# A nanobody against Replication factor A protein 3

The site on Replication factor A protein 3 from Petrosaviidae posed a mixed chemical problem. Its helices, strands and loops present phenylalanines and leucines alongside charged side chains, so a binder must cover greasy surface without stranding polar groups away from water.

Target sequence: MDTSSPAAIVNGEILNKFVGRRVRTVVQVQRNEGGMVFGQSTDGHQLTIKSAMDIPVSHFMEVYGIAEHNQTIRAEVCTDFGPNFDAKAFDGLCKLANDKFKHLFL

Starting nanobody: ELQLVESGGGLVQAGGSLTVSCAASGFTYSSSLMHWSRQAPGKERELVATILSPGFQLYADTVKGRFTISRDNAKNTLYLQMNSLKPEDTAMYYCARLDSKNLDIIYWGQGTQVTVSG

Predicted complex (target, then binder):
């Protein structure tokens, strides 16, 4: 199994540019519902995470998965980051990481 | 005042390993986005690895699987463990901190030279 599969680091603003691709992002959990998590991205967008694990409300969850339409991600791995996460720094990381890809997605 | 001081660079044979360190002072370390970049002679500076508290990590494709970024918040120190070194890894390695409010502001260290022979 190849563990080098790339995942683009994204926030809510740019998620729609990666539909069908593997992404890595962070959401703050607002509601858990039957294997789905509804949460807010670090930049304030509403995201839906399918096939998610149950994570406490207000915790930040890292999501590694396939981007779908309508601000939705089909999760492959979810990790509970707890209630304290530097969302502003994560948005900075997204900008930094995607500078190398800006001309592919302008 | 913010200070970033790199150390641990040197000459190493291809296939070898080396750890470089960055001592940070003058700010609350645990809340900062930090990264390693490198610059070979005549080339543009490139991002090597970045780390986010509490440990979100990102690597350039050219070093993934060989390099490991880490931080020790108690010592205010950032590390880069470099394994399976290649001559193309020869560069000046820089520690950096990005301002999370204004990404145009980057605080750099003076750099530490890594030279891979063979």
């Amino acid at each position: 199994m190849d563990t080098s599969s790339p995942a683009a680091i994204v926030n809510g603003e740019i998620l729609n540019k990666f539909v069908g691709r593997r992404v890595r992002t962070v959401v703050q959990v607002q509601r858990n519902e039957g294997g789905m998590v509804f949460g807010q991205s670090t930049d304030g967008h509403q995201l839906t995470i399918k096939s998610a694990m149950d994570i406490p409300v207000s915790h930040f969850m890292e999501v590694y998965g396939i981007a779908e339409h309508n601000q939705t991600i089909r999760a492959e791995v979810c990790t509970d980051f707890g209630p304290n996460f530097d969302a502003k720094a994560f948005d900075g990381l997204c900008k930094l990481a995607n500078d190398k890809f800006k001309h592919l997605f302008l | 005042e913010l200070q970033l001081v790199e150390s641990g660079g040197g000459l190493v044979q291809a296939g070898g390993s080396l750890t470089v360190s960055c001592a940070a002072s003058g700010f609350t370390y645990s809340s900062s986005l930090m990264h390693w970049s490198r610059q070979a002679p005549g080339k543009e500076r490139e991002l090597v690895a970045t780390i986010l508290s509490p440990g979100f990590q990102l690597y350039a494709d050219t070093v993934k699987g060989r390099f490991t970024i880490s931080r020790d918040n108690a010592k205010n120190t950032l590390y880069l463990q470099m394994n399976s070194l290649k001559p193309e890894d020869t560069a000046m390695y820089y520690c950096a901190r990005l301002d999370s409010k204004n990404l145009d502001i980057i605080y750099w260290g003076q750099g530490t030279q890594v030279t891979v022979s063979g």

All structures and binding effects here came from computation, not experiment. Numbering is sequential along each chain and follows no antibody scheme.

Of the nanobody's three binding loops, CDR2 made most of the starting contacts. Mutations below are always in the binder, and the residues they contact belong to the target.

## Trial 1

L33I altered a CDR1 leucine resting on target Leu93, while G55V (CDR2) and K101D (CDR3) replaced residues without steady contacts. Predicted affinity was lower. No reliable pose emerged, leaving the cause unclear.

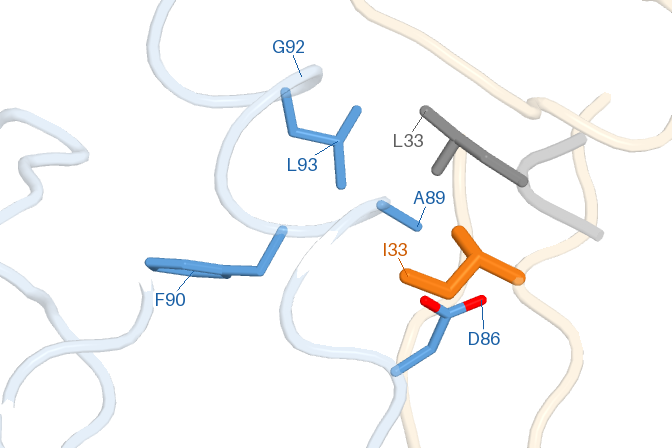
L33I near target Ala89, Gly92 and Leu93, with the old side chain gray, the new one orange and target residues blue. Throughout, dashed lines are the polar contacts of just the one model drawn; the text goes by what most predictions agree on, which may be fewer bonds.

## Trial 2

Y29D and S32Y changed CDR1 residues lacking steady contacts, and P54S removed a CDR2 proline lying against target Phe85. The set was predicted to be harmful. Its placement was too uncertain to show why.

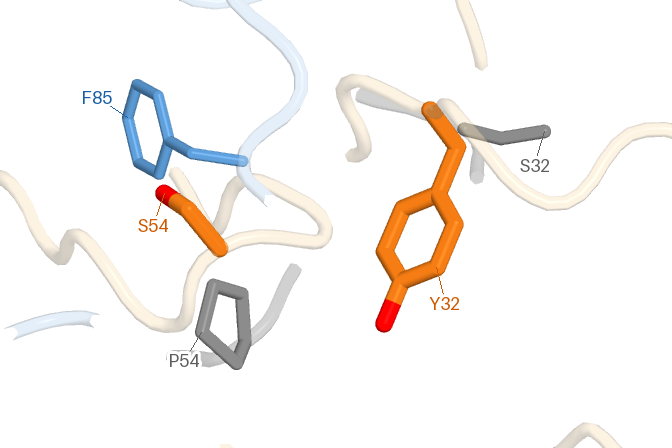
P54S and S32Y laid onto the earlier pose, with target Phe85.

## Trial 3

L52N and F56Y changed CDR2 residues that both touched target Phe90, among others; S100E changed a CDR3 serine grazing Lys88 and Ala89. The variant was inferior by the score. It had no dependable pose, but burying polar groups on hydrophobic surface may have been costly.

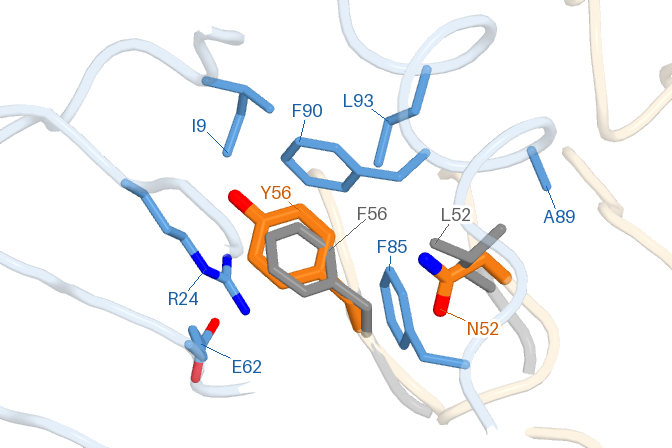
F56Y and L52N laid onto the earlier pose, near target Phe85, Phe90 and Leu93.

## Trial 4

L33I and G55V returned as a pair, replacing the leucine on target Leu93 and the noncontacting glycine. They were predicted to weaken binding. The pose was again unresolved, so the setback in trial 1 did not require K101D.

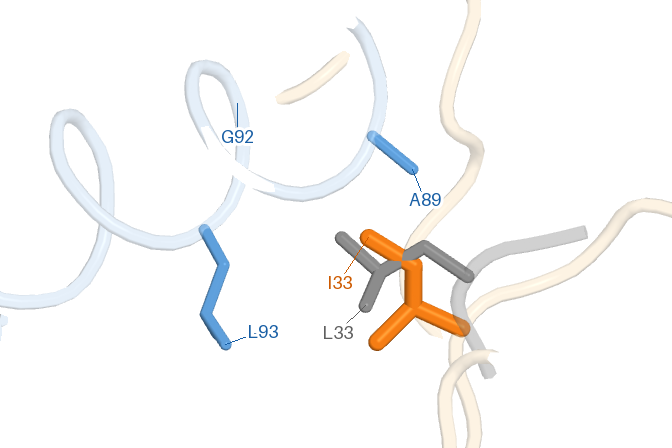
L33I beside target Ala89, Gly92 and Leu93.

## Trial 5

F56M replaced a ring reaching from target Ile9 to Phe81 and Phe90. L58V shortened a CDR2 leucine on Ile9, Leu93 and Ala97, and L98K replaced a CDR3 leucine on Leu96. Predicted affinity was essentially unchanged, and the starting design stayed. In a shifted pose, Met56 lacked the Ile9 and Phe81 contacts, while Lys98 reached Phe105 and hydrogen-bonded to the Leu104 backbone, perhaps compensating.

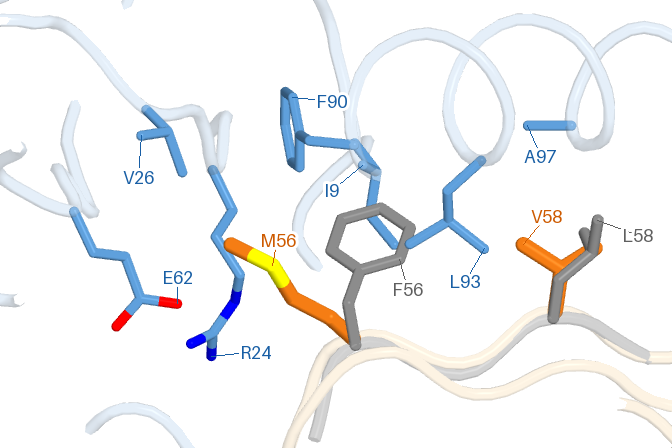
F56M and L58V near target Ile9, Phe90 and Leu93, with the old binder laid onto the new pose.

## Trial 6

L52V shortened the leucine on target Phe85, Ala89 and Phe90. Q57T changed a CDR2 residue whose backbone bonded to Arg24, and K101D reversed an unpaired charge. The modelled interface improved greatly, making this the best design so far.

Val52 added contacts with Asp86 and Leu93, Thr57 kept the backbone bond, and Asp101 formed a salt bridge with Lys88. Binder Ser53 gained a backbone-to-backbone hydrogen bond with target Asp86. The smaller valine probably let CDR2 settle closer, although no mutation was tested alone.

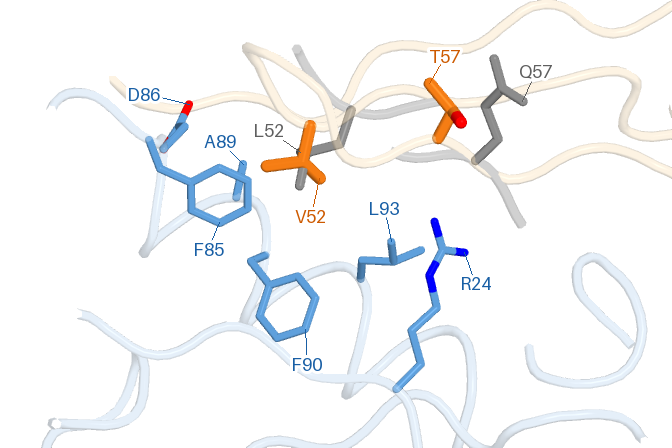
L52V and Q57T with target Arg24, Phe85, Asp86 and Phe90.

## Trial 7

L58V trimmed a leucine now touching target Ile9 and Phe105, and S100A removed a hydroxyl beside Lys88. Predicted affinity was higher, and both were carried forward. Val58 only brushed the target, whereas Ala100 lay against Lys88 and Ala89, suggesting that a small nonpolar group suits that helix surface.

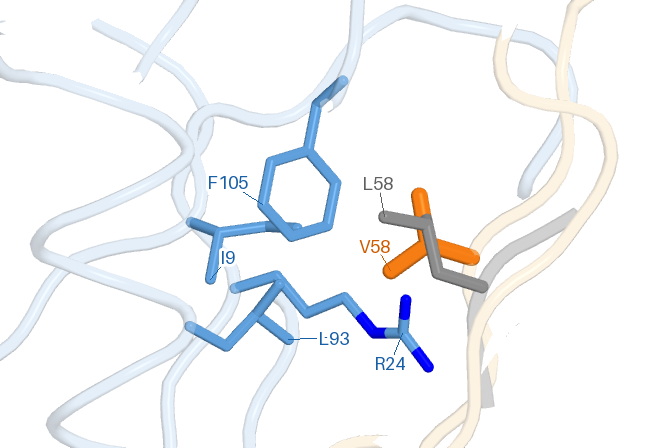
L58V with target Ile9, Arg24, Leu93 and Phe105.

## Trial 8

L33W enlarged the residue on target Leu93, F56Y added a hydroxyl among Phe81, Phe85 and Phe90, and T57A trimmed the backbone partner of Arg24. The combination was predicted to be very harmful. No trustworthy pose remained; crowding was one possible cause.

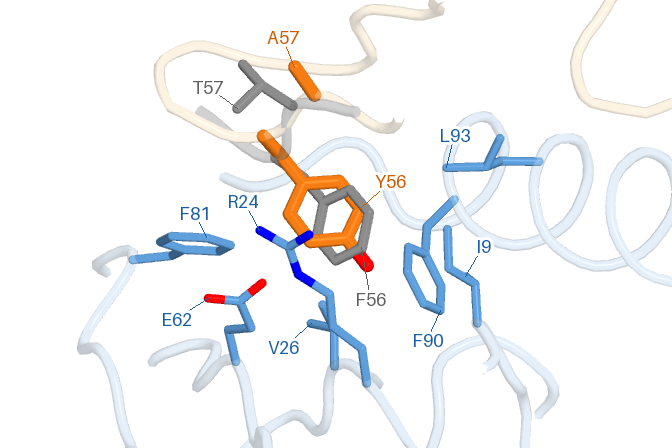
F56Y and T57A near target Arg24, Phe81 and Phe90.

## Trial 9

S32Q changed a serine whose backbone bonded to target Asp86, while A100Y and D101W replaced two partners of Lys88. Predicted affinity was far lower. Tyr100 still touched Lys88, but Gln32 lacked the hydrogen bond and Trp101 made no steady contact. Losing both that bond and the salt bridge probably mattered.

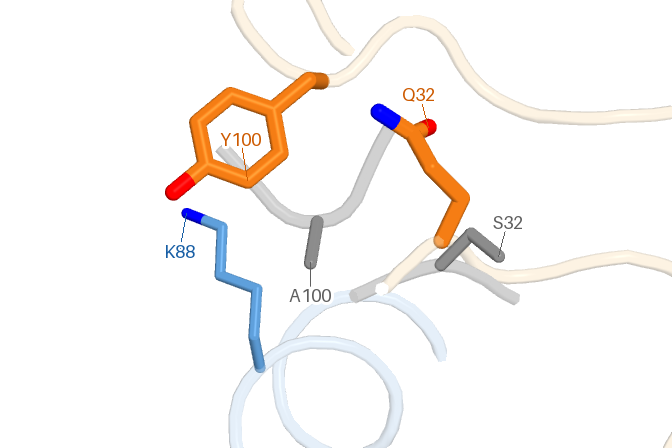
A100Y and S32Q with target Lys88, the old binder laid onto the new pose.

## Trial 10

V52W enlarged the valine nestled against target Phe85, Ala89 and Phe90, and V58L restored leucine at a light contact near Ile9. The pair was far inferior by the score. No pose was reliable; tryptophan plausibly overfilled the valine's space.

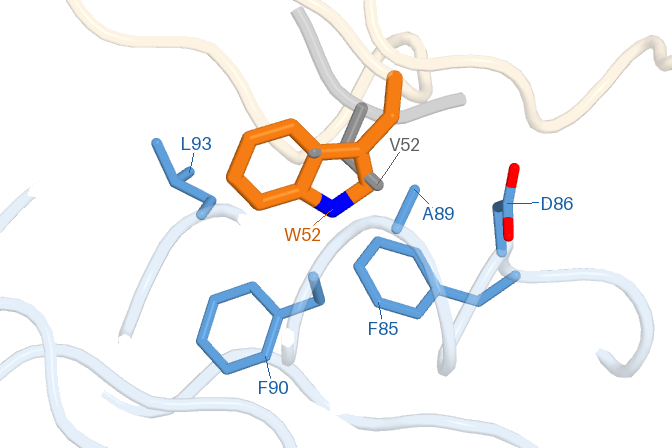
V52W laid onto the earlier pose, near target Phe85, Ala89 and Phe90.

## Trial 11

S32I replaced a backbone partner of target Asp86, and F56W enlarged the ring among the target's phenylalanines. The modelled interface deteriorated sharply. Trp56 gained a hydrogen bond to Glu62, but binder residues 32 and 53 lost theirs to Asp86, and Pro54 lost its packing. The larger ring may have displaced CDR2.

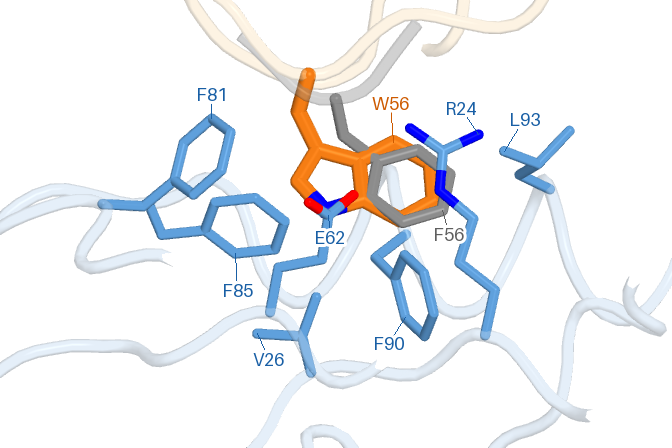
F56W among target Glu62, Phe81, Phe85 and Phe90.

## Trial 12

S31W removed a CDR1 serine hydrogen-bonded to target Asp86, F56W enlarged the ring on Phe90, and T57P changed the residue bonded to Arg24. Together they were predicted to weaken binding greatly. The pose was uncertain, though added bulk and proline's constrained backbone were both plausible causes.

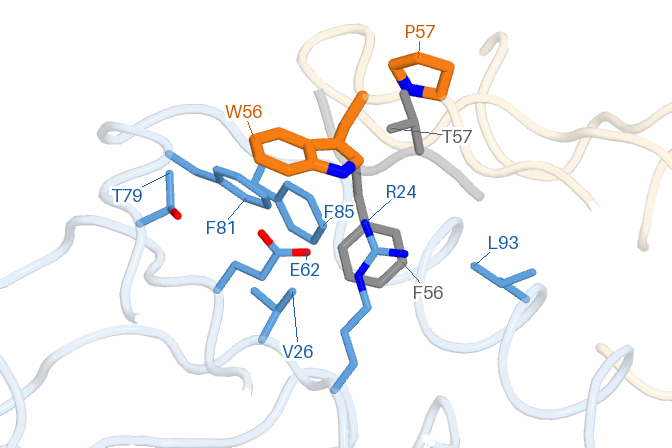
F56W and T57P near target Arg24, Glu62 and Phe81.

## Trial 13

S31R replaced that same partner of target Asp86, and P54Y replaced the proline on Phe81 and Phe85. Predicted affinity was much lower. Arg31 sat near Lys88, probably repelling it, Tyr54 found no steady contact, and binder Ser53 lost its backbone pairing with Asp86.

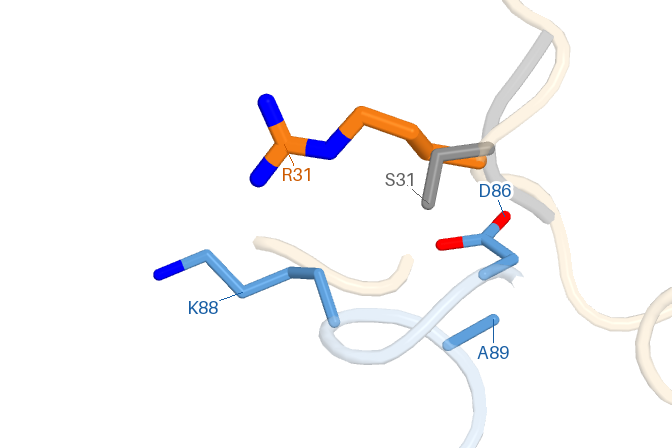
S31R beside target Asp86, Lys88 and Ala89.

## Trial 14

S30T changed a noncontacting CDR1 serine, S32I a partner of target Asp86, and G55R a glycine grazing Phe81. By the score, this was greatly inferior. Arg55 bonded to the Asp80 backbone, but binder Ser31, Ile32 and Ser53 lacked the former bonds to Asp86, apparently a poor exchange.

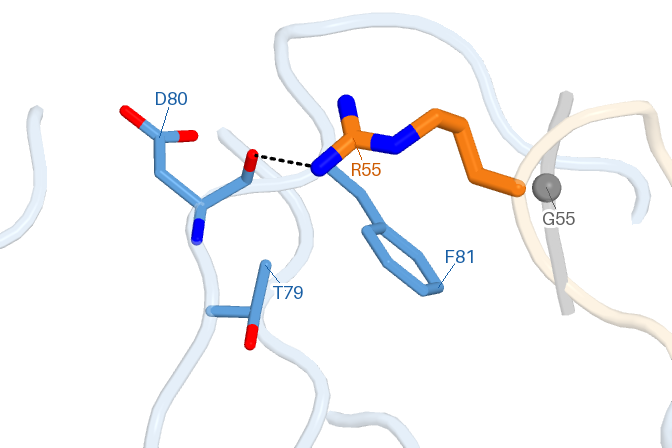
G55R with target Thr79, Asp80 and Phe81.

## Trial 15

P54N replaced the proline on target Phe81 and Phe85, and V58D put a charge where valine skimmed Ile9, Arg24 and Leu93. The modelled interface deteriorated severely. Asp58 formed a salt bridge with Arg24, but Asn54 made no steady contact and the bonding around Asp86 was disrupted, which likely outweighed it.

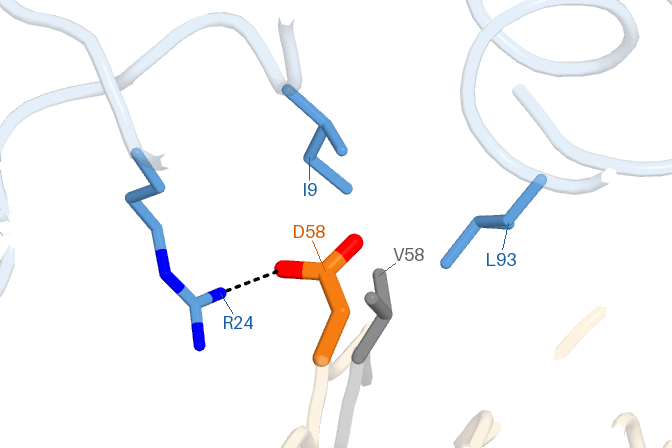
V58D with target Ile9, Arg24 and Leu93.

## Trial 16

G55R, V58F and A100Y enlarged small residues beside target Phe81, Ile9 and Lys88, respectively. They were predicted to be strongly harmful. All three new side chains made contact, but the pose shifted and binder Ser31 and Ser53 lost their bonds to Asp86, possibly to accommodate the bulk.

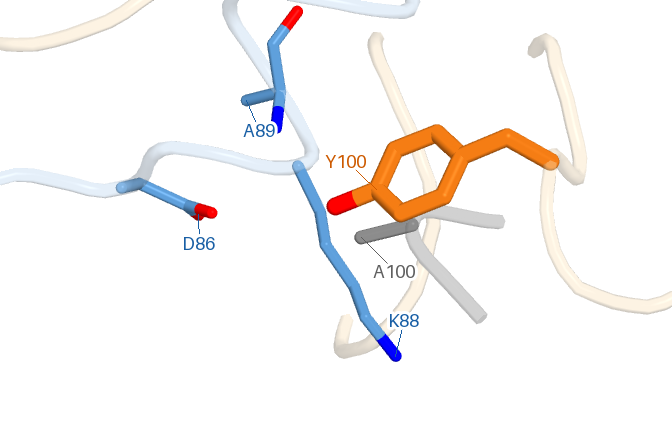
A100Y near target Asp86, Lys88 and Ala89, with the old binder laid onto the new pose.

## Trial 17

G55R replaced the glycine near target Phe81, T57S the partner of Arg24, and I106V a CDR3 residue on Leu104. Predicted affinity fell steeply. Arg55 bonded to the target backbone and Ser57 kept its bond, while Val106 lost contact. As in every G55R variant, binder Ser53 lost its backbone pairing with Asp86, suggesting that arginine unseats the loop.

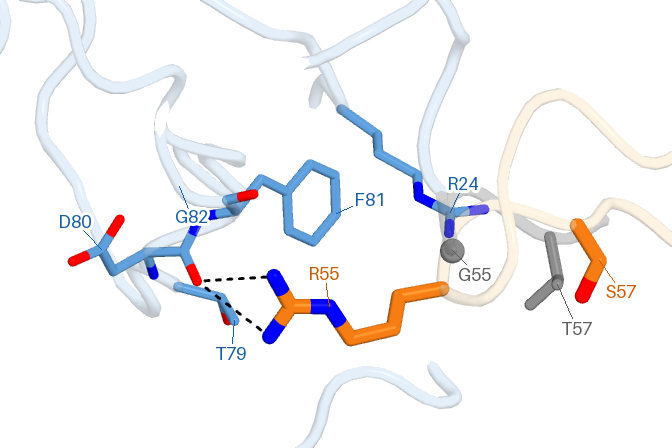
G55R and T57S with target Arg24, Asp80 and Phe81.

## Trial 18

Y29D changed a noncontacting tyrosine, L33I the leucine on target Leu93, and L98I a leucine just reaching Leu96 and Leu104. These were predicted to strengthen binding and were kept. Asp29 made no steady contact, but Ile33 covered Ala89, Gly92 and Leu93, and Ile98 met Leu96 and Phe105. Isoleucine's branching may fit this helical surface better. The earlier losses with L33I could therefore reflect G55V or the different background.

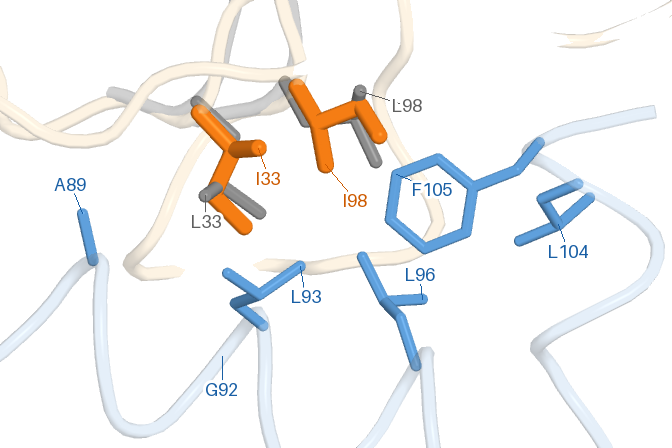
L33I and L98I with target Ala89, Leu93, Leu96 and Phe105.

## Trial 19

P54G removed the ring on target Phe81 and Phe85, V58F enlarged the residue on Ile9, and D101E lengthened the partner of Lys88. The set was predicted to be harmless but no better, and was not kept. Glu101 preserved the salt bridge and Phe58 still touched Ile9. Gly54 made only glancing contact, and binder Ser32 lost its bond to Asp86; the contacts did not explain why this cost so little.

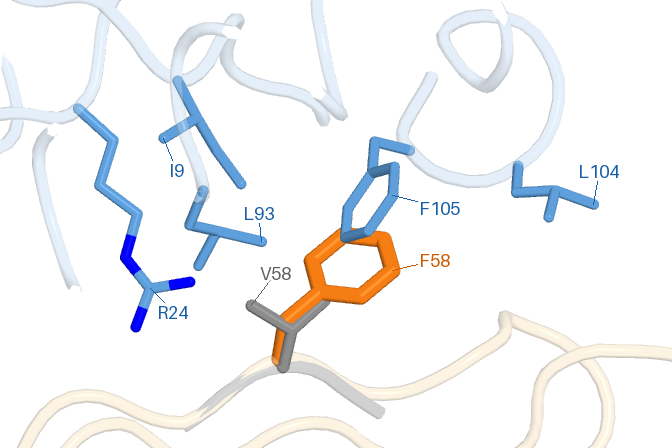
V58F with target Ile9, Arg24 and Phe105.

## The final design and what the target wants

The best design overall came from trial 18 and was far superior to the start by the score. It carried Y29D, L33I, L52V, Q57T, L58V, L98I, S100A and K101D.

Final sequence: ELQLVESGGGLVQAGGSLTVSCAASGFTDSSSIMHWSRQAPGKERELVATIVSPGFTVYADTVKGRFTISRDNAKNTLYLQMNSLKPEDTAMYYCARIDADNLDIIYWGQGTQVTVSG

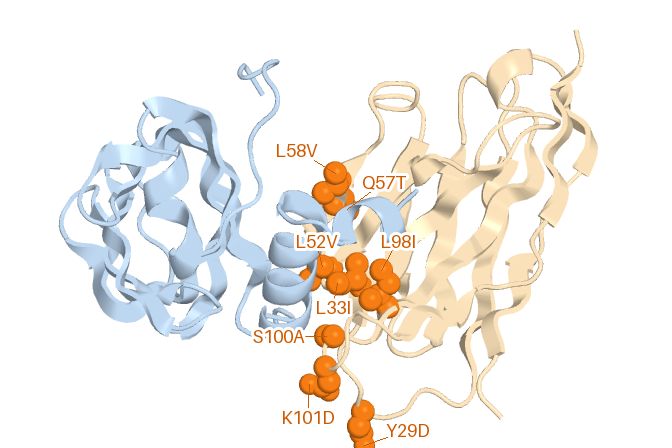
The final complex, with the target pale blue, the binder pale orange and side chains differing from the start as orange spheres.

The predictions favored a closely seated CDR2, with compact Val52 and aromatic Phe56 against the target's phenylalanines and Leu93. Branched hydrophobic residues at binder positions 33 and 98 and a small one at 100 covered the helical surface. Around this core, they favored hydrogen bonds from binder Ser31 and the Ser53 backbone to target Asp86, a backbone bond from position 57 to target Arg24, and an acidic residue at 101 facing target Lys88.

They disfavored variants carrying tryptophan at binder positions 33, 52 or 56, tyrosine at 56, large residues at 31 or 100, or replacements for Ser32 or Gly55, although these always came with other mutations. Position 58 accepted several hydrophobic sizes. New contacts elsewhere never made up for the losses in variants that broke the backbone pairing with target Asp86.